The binder covered a patch of the heme-degrading monooxygenase HmoA, from Pseudomonadota, where helices lie beside strands. The helices offered small alanines, aromatic rings and charged side chains, while the strands contributed tryptophans and acidic residues.

Target sequence: MIATIWRFRVRPEMATEFARAYGPRGDWVHLFERAPGYAGTELLKLHGEPATWLTIDRWQSEAHYAHAKASLADEYAALDRRCEAYTYDETWLGLHTVID

The starting binder was a nanobody (VHH) of 126 residues: QVQLVESGGGLVQPGGSLRLSCAASGFDFSAYAMNWVRQPPGKGLEWVSGIAKRNGQTTYADSVEGRFTIIRDNDKKMVYLQMTSLKTEDTAVYYCAKDPFPGPPSPGYLGYLDSEGQGTQVTVSS

In silico complex, binder last:
């Protein structure tokens, strides 16, 4: 099991749209769940910093994630482009091994 | 039609410098991270360096960190690789590639990167 983690700075006026798109029933989950080995997304909001949110996307293996990236690349780019208006910063916090 | 045209390669001595260029067209350049990958003689692709689309954050393979600098110019749709302190093991064909995904591409993903160009040959020999 691996996880990729993002940190976002969300524009206050777009917080509802961001939460809808990035949440457990949102556009990103709908995209990723089409690929074998997708294991869900968590959307977290940082206490005391209302603009700061995290996503944690889980995949069964690095090989599943690599195949998903190859098969979803164009749709990922298009969705990411549409979502740019929700945030003023995004930082990738890396690929992680989930320790049981 | 996506086009990535690499140039600036050549023959240099160890310790020398080169600047590679990549001209991009046919896609929304600012929507992608850009990477340099290389193929040494008789070997598979290896990732060299990447630069993020929004914040310009750069990443480097351990073997080139401190010697190579990746630069992007969104207005000109150009990516550059400034190489210094070149070594014989830097000999390879160099390709640029676009990637919508973050971070250094893993070995399992590297073969899926969109590198459409012919590449540019860098040869480091004494």
């Amino acid at each position: 099991m691996i996880a990729t983690i993002w940190r976002f700075r969300v524009r206050p006026e777009m917080a509802t749209e961001f939460a809808r798109a990035y949440g457990p029933r949102g556009d990103w989950v709908h995209l990723f769940e089409r690929a074998p080995g997708y294991a869900g997304t968590e959307l977290l909001k940082l206490h005391g910093e209302p603009a700061t949110w995290l996503t944690i996307d889980r995949w069964q293996s690095e090989a599943h994630y690599a195949h998903a990236k190859a098969s979803l690349a164009d749709e990922y780019a298009a969705l990411d482009r549409r979502c740019e208006a929700y945030t003023y910063d995004e930082t990738w916090l890396g690929l992680h091994t989930v320790i049981d | 039609q996506v086009q990535l045209v690499e140039s600036g390669g050549g023959l240099v001595q160890p310790g020398g410098s080169l600047r590679l260029s990549c001209a991009a067209s046919g896609f929304d350049f600012s929507a992608y991270a850009m990477n340099w990958v290389r193929q040494p003689p008789g070997k598979g692709l290896e990732w060299v360096s990447g630069i993020a689309k929004r914040n310009g954050q750069t990443t480097y393979a351990d073997s080139v960190e401190g010697r190579f600098t990746i630069i992007r110019d969104n207005d000109k749709k150009m990516v550059y690789l400034q190489m210094t302190s070149l070594k014989t093991e830097d000999t390879a064909v160099y390709y640029c590639a676009k990637d919508p995904f973050p971070g250094p591409p893993s070995p399992g993903y590297l073969g899926y990167l969109d590198s459409e160009g012919q590449g540019t040959q860098v040869t480091v020999s004494s």

Residues are numbered sequentially along each chain, not by an antibody scheme. All structures and binding effects here are model predictions, so experiments might show something different.

At the start, binder P100 and F101 lay against the helical surface around target A73 and Y76, and binder P102 met target W6 and W92. The binder's Y32, Y109 and Y112 covered helical alanines. Salt bridges joined binder D28, K53 and R54 to target R81, D80 and E90, respectively.

With the first mutant, Y109H and Y112I, binding was expected to fall far below that of the starting design. Binder Y109 had rested on target A66, K69 and A70, and Y112 on target A70. Broad tyrosine rings may cover such small side chains better than histidine or isoleucine, but the mutant could not be placed reliably, so its contacts were unknown.

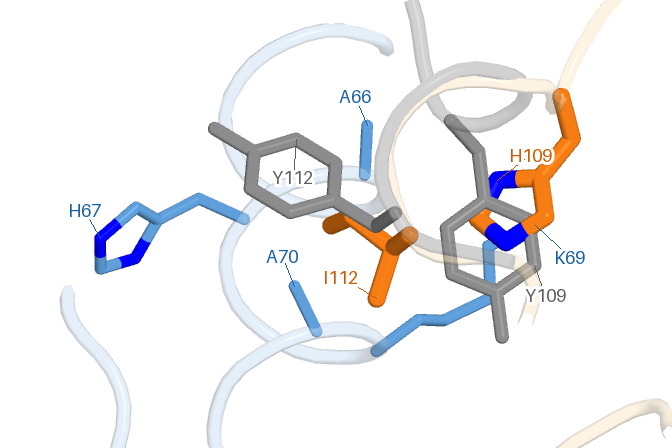
Y109H and Y112I laid onto the earlier design's pose, with old side chains gray, new ones orange, and target A66, H67, K69 and A70 blue. Dashes in these pictures mark polar contacts in a single prediction; the text goes by what most predictions agree on, which may be fewer bonds.

Consider next P100H with P102L. This pair was predicted to hurt binding. Histidine kept the proline's contacts with target Y76 and A77 and hydrogen-bonded to the backbone of A73, while leucine held target W92 but lost W6. Binder F101 also left target A73. The added hydrogen bonding apparently did not repay the loss of packing or of proline's stiffness.

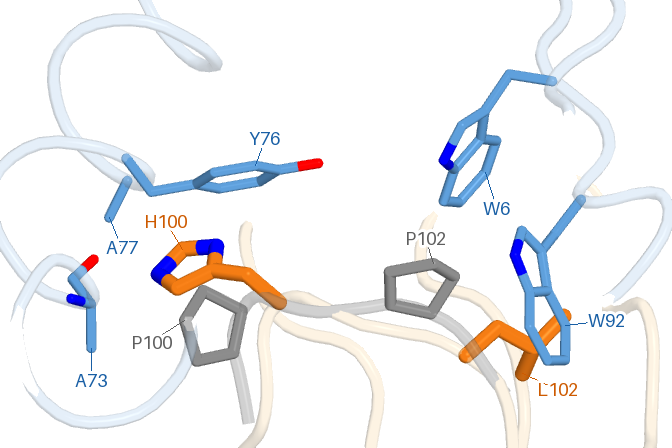
P100H and P102L beside target W6, A73, Y76, A77 and W92.

The mutant carrying P100N, P102F and G103P was predicted to bind less avidly than the starting design. Asparagine also bonded to the backbone of target A73, and the new F102 and P103 both leaned on target W92. However, position 102 lost target W6, and binder D28 lost its salt bridge to target R81. No single change could be blamed.

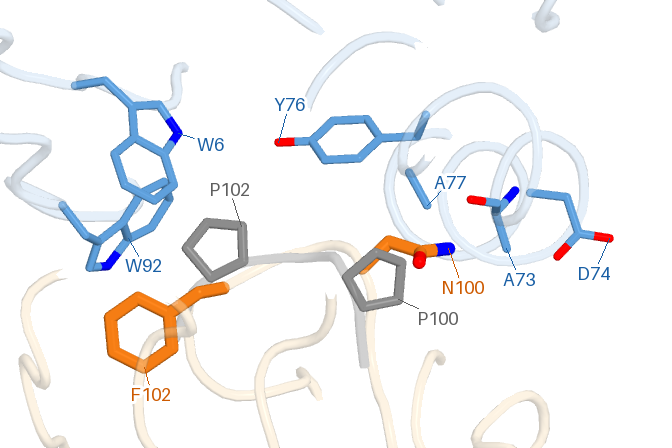
P100N and P102F among target W6, A73, Y76, A77 and W92.

For P102F, G103A and G108D together, the prediction was that binding improved. This time F102 lay against both target W6 and W92, and alanine packed on W92 where glycine had only grazed it. Binder Q57 also settled against that ring, whereas D108 merely brushed target A63 and A66. Fuller coverage of the tryptophans was a plausible reason, and all three changes were carried forward in the best design so far.

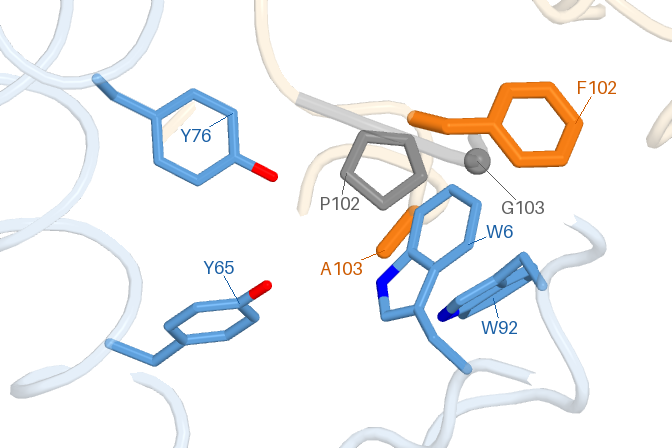
P102F and G103A near target W6, Y65, Y76 and W92.

Once F101W, F102P and A103G were introduced, binding was expected to drop sharply relative to the best design so far. Tryptophan gave up target A73 but reached F32, Y65 and the backbone of K69. The other changes restored starting residues, and target W92 lost its packing from binder positions 57 and 103. That thinner coverage may have outweighed anything the larger ring offered.

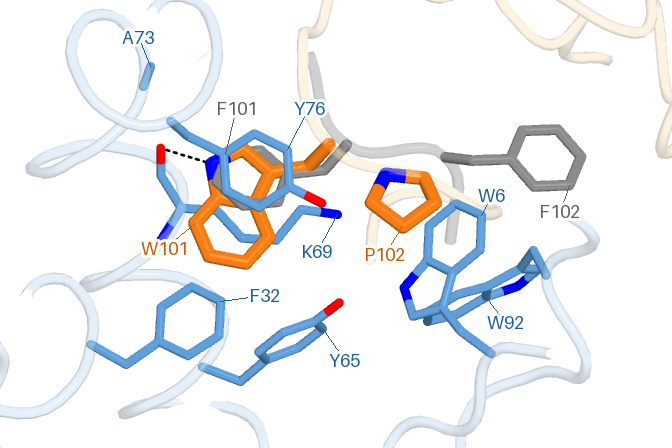
F101W and F102P with target W6, F32, Y65, K69, Y76 and W92.

Take Y32F, Q57G and F101Y next. They were predicted to hurt binding severely. Binder Y32 had touched target A77, Q57 had held target W92, and F101 had lain against target K69, A73 and Y76. The mutant removed one hydroxyl, added another and deleted a side chain, but without a trustworthy structure their effects remained unclear.

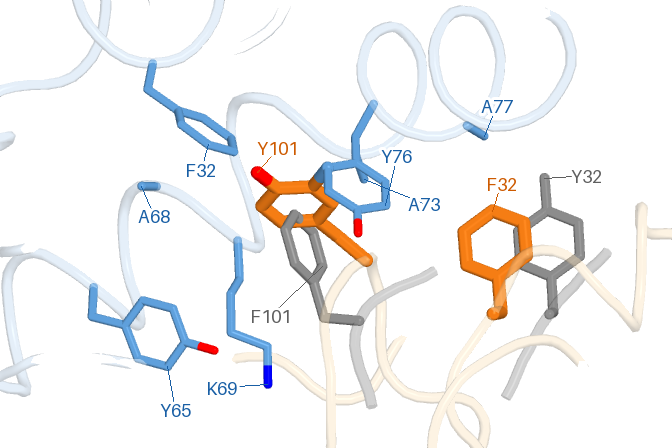
F101Y and Y32F with target F32, Y65, K69, Y76 and A77.

The F101D, F102V and P104V mutant was predicted to bind less tightly than the best design so far. Aspartate lost target A73 but hydrogen-bonded to Y65 and Y76. V102 kept both target tryptophans, and position 104 moved from target W92 to Y65 and K69. Putting a charge in place of a ring probably carried a cost in shedding water that the new bonds did not recover.

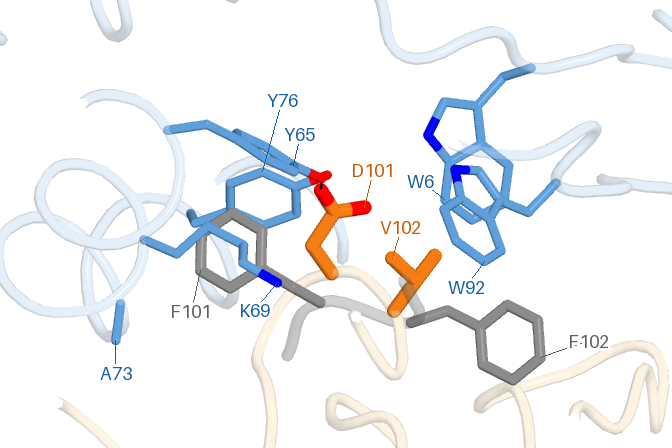
F101D and F102V beside target W6, Y65, K69, Y76 and W92.

It was F101W with P105W that came next, and predicted binding improved. W101 again traded target A73 for F32 and Y65, keeping K69 and Y76 and hydrogen-bonding to the K69 backbone. Tryptophan offers a wider ring than phenylalanine, plus an NH donor. Binder R54 also gained salt bridges to target D80 and E84. P105 had skimmed target K69 and W105 made no lasting contact, so W101 seemed the likelier contributor. Both changes were kept.

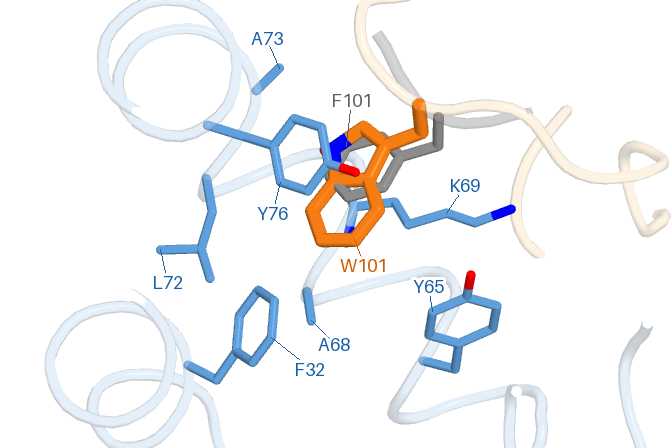
F101W among target F32, Y65, K69, A73 and Y76.

With W101F and D108G in place, binding was expected to decrease greatly. Phenylalanine gave up target F32, Y65 and the backbone bond to K69, while glycine lost the aspartate's contact with target A63. Binder R54 also let go of target D80 and E84. This supported a role for the tryptophan, although the second change prevented a clean test.

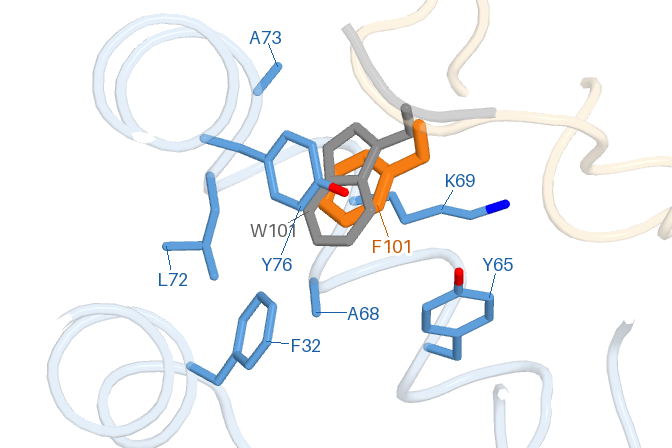
W101F among target F32, Y65, K69, A73 and Y76.

Now consider F102M with A103E, which was computed to hurt binding. Methionine touched target W6 but no longer W92. Glutamate kept the alanine's contact with target W92 and added hydrogen bonds to T4, W6, Y65 and W92. As with the earlier aspartate, confining a charge among rings may have cost more than its bonds returned, and aromatic packing was lost too.

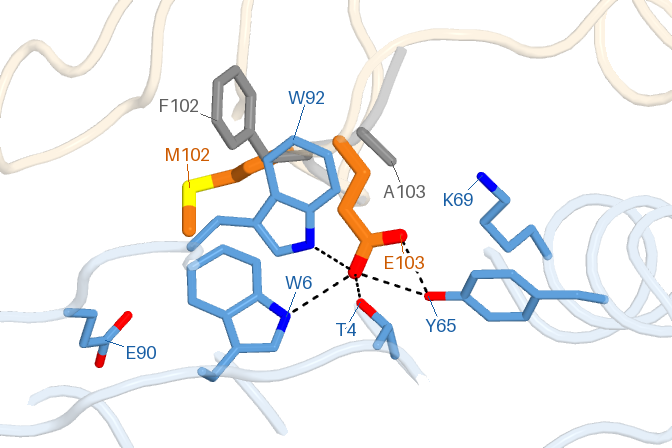
A103E and F102M near target T4, W6, Y65 and W92.

The A103G and D108V mutant was predicted to bind more avidly than the best design so far. Position 108 shifted from target A63 to A66, a natural partner for a small hydrophobic side chain, and binder S106 came against target E62. Removing a negative charge near E62 may also have helped. Glycine nearly lost touch with target W92, suggesting that packing from position 103 was dispensable here. Both changes were carried forward.

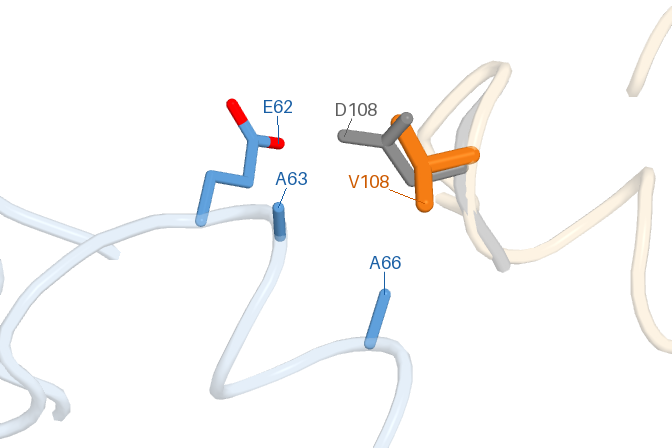
D108V beside target E62, A63 and A66.

For R54S with V108L, the modelled result was that binding worsened greatly. Binder R54 had formed salt bridges with target D80, E84 and E90, whereas serine scarcely reached E90. Leucine lay on target A63 instead of A66, and binder W101 lost its backbone bond to target K69. Taking a positive charge from the acidic cluster probably mattered, even though binder K53 picked up target E84.

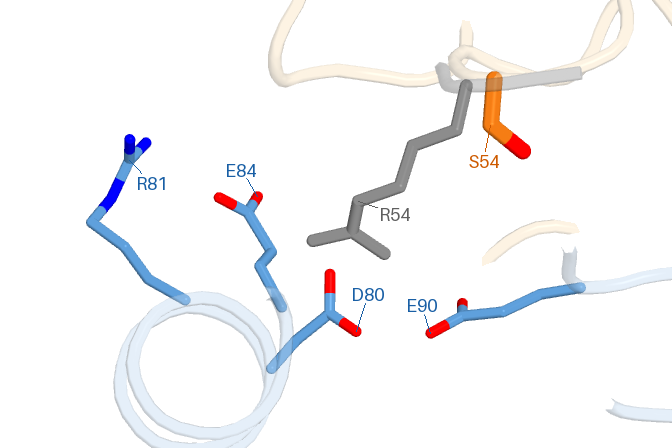
R54S with target D80, R81, E84 and E90.

Once S30R, N55G and Q57S were made, binding was expected to decrease. S30 had hardly met target R81, and arginine found no stable partner. S57 preserved the contacts with target W92, but G55 lost the asparagine's bond to the backbone of target E90. Neighboring binder R54 exchanged its salt bridges for hydrogen bonds, perhaps because glycine loosened the loop.

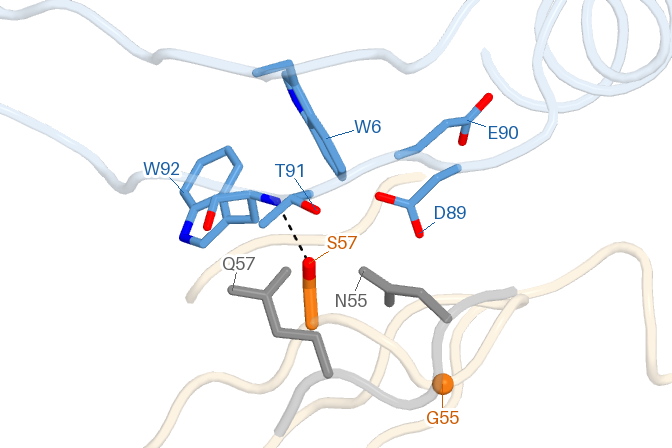
Q57S and N55G near target E90, T91 and W92.

Turn to F102D, S106F and V108G. Together they were predicted to hurt binding badly. F106 spread beyond the serine's contact with target E62 to Y65, A66, K69 and L95. However, D102 lost target W92 and set a charge against W6, while G108 only grazed target A66. The wider coverage at one position apparently could not offset losses at the others.

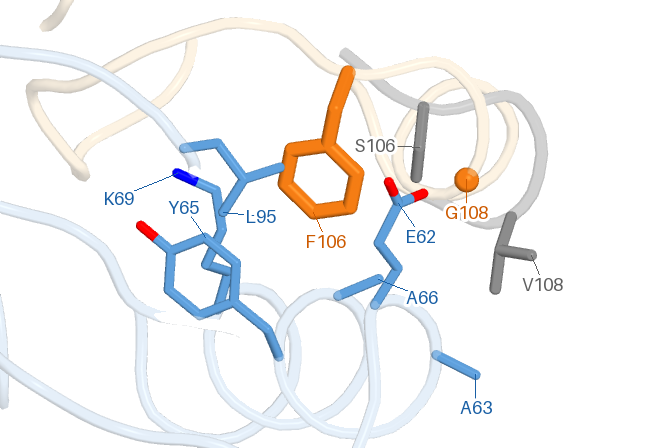
S106F and V108G with target E62, Y65, A66, K69 and L95.

The D28W and F102V mutant was predicted to bind far less avidly than the best design so far. It removed the charge that had paired with target R81 and shrank the side chain covering target W6 and W92. Either could have mattered, but no dependable arrangement of the complex emerged to explain the result.

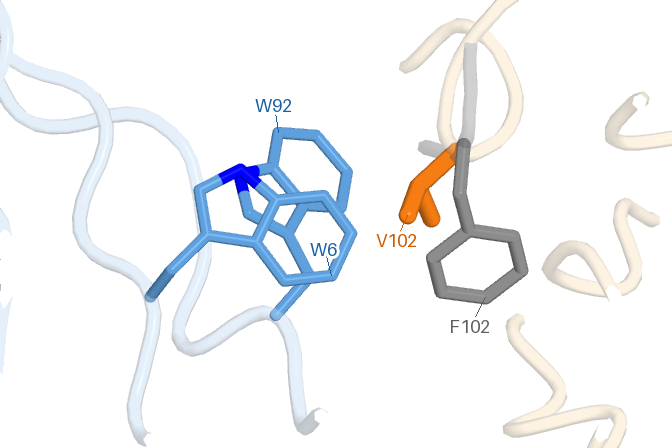
F102V beside target W6 and W92.

Next came K53R with P100F, and computed binding worsened markedly. R53 extended the lysine's pairing with target D80 to E84 and E90, but binder R54 lost target D80 and E84, suggesting that the arginines competed. F100 lost the proline's contact with target A77, and binder W101 lost its bond to target K69, possibly because the loop changed shape.

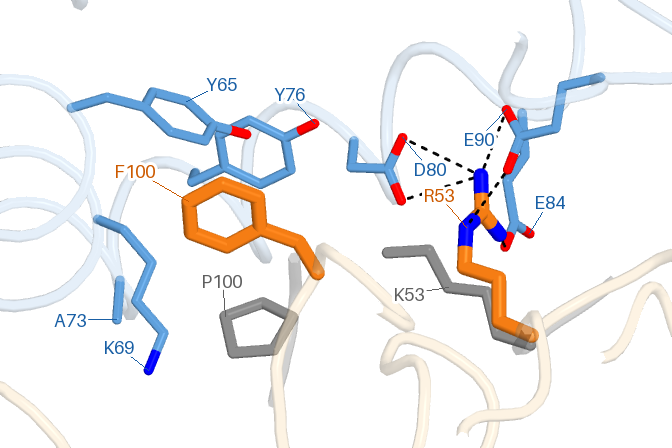
P100F and K53R with target A73, Y76, D80, E84 and E90.

With R54E and Y112R, binding was expected to decrease steeply. Binder R54 had paired with target D80, E84 and E90, while Y112 had hydrogen-bonded to target H67 and rested on H67 and A70. The mutant gave no reliable pose. Repulsion between glutamate and the acidic cluster was a reasonable inference, though the lost tyrosine could also have contributed.

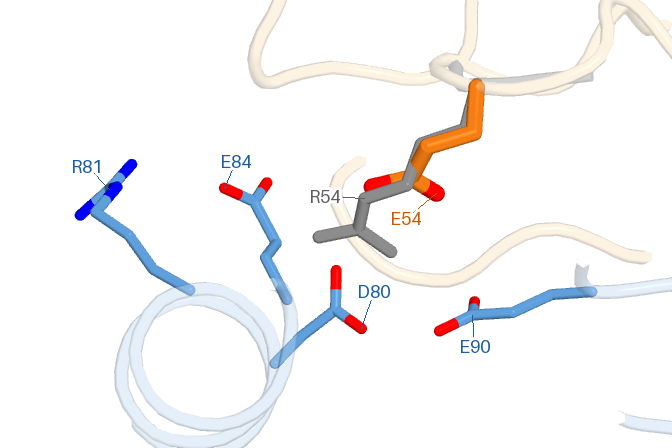
R54E with target D80, R81, E84 and E90.

The best design overall was the one produced by A103G and D108V. It differed from the start by F101W, P102F, P105W and G108V, and was predicted to bind far better, with a confidently modelled interface.

Final sequence: QVQLVESGGGLVQPGGSLRLSCAASGFDFSAYAMNWVRQPPGKGLEWVSGIAKRNGQTTYADSVEGRFTIIRDNDKKMVYLQMTSLKTEDTAVYYCAKDPWFGPWSPVYLGYLDSEGQGTQVTVSS

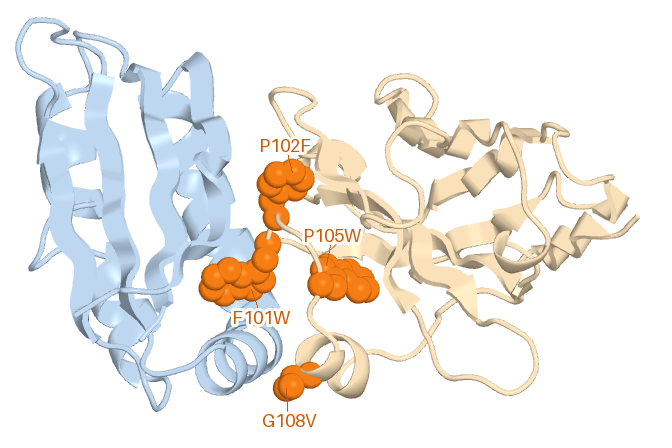
The whole final complex, with the target pale blue, the binder pale orange and side chains that differ from the start as orange spheres.

Against this target, the predictions favored an aromatic center on the binder: tryptophan at 101 against target F32, Y65, K69 and Y76, together with phenylalanine at 102 against target W6 and W92. Around it, they favored proline at 100, a compact hydrophobic valine at 108 and tyrosines at 109 and 112 over the helical alanines. On the polar side, they favored positive binder K53 and R54 facing the target's acidic cluster, negative D28 facing target R81, and N55 and Q57 hydrogen-bonding to the target's strand backbone. Binder W105 had no evident interface role.

Because changes always came in groups, these preferences remained inferences. The predictions argued against putting acidic residues at binder positions 101 to 103, replacing P100, removing or reversing the charge at 54, and trading established packing or salt bridges for extra hydrogen bonds.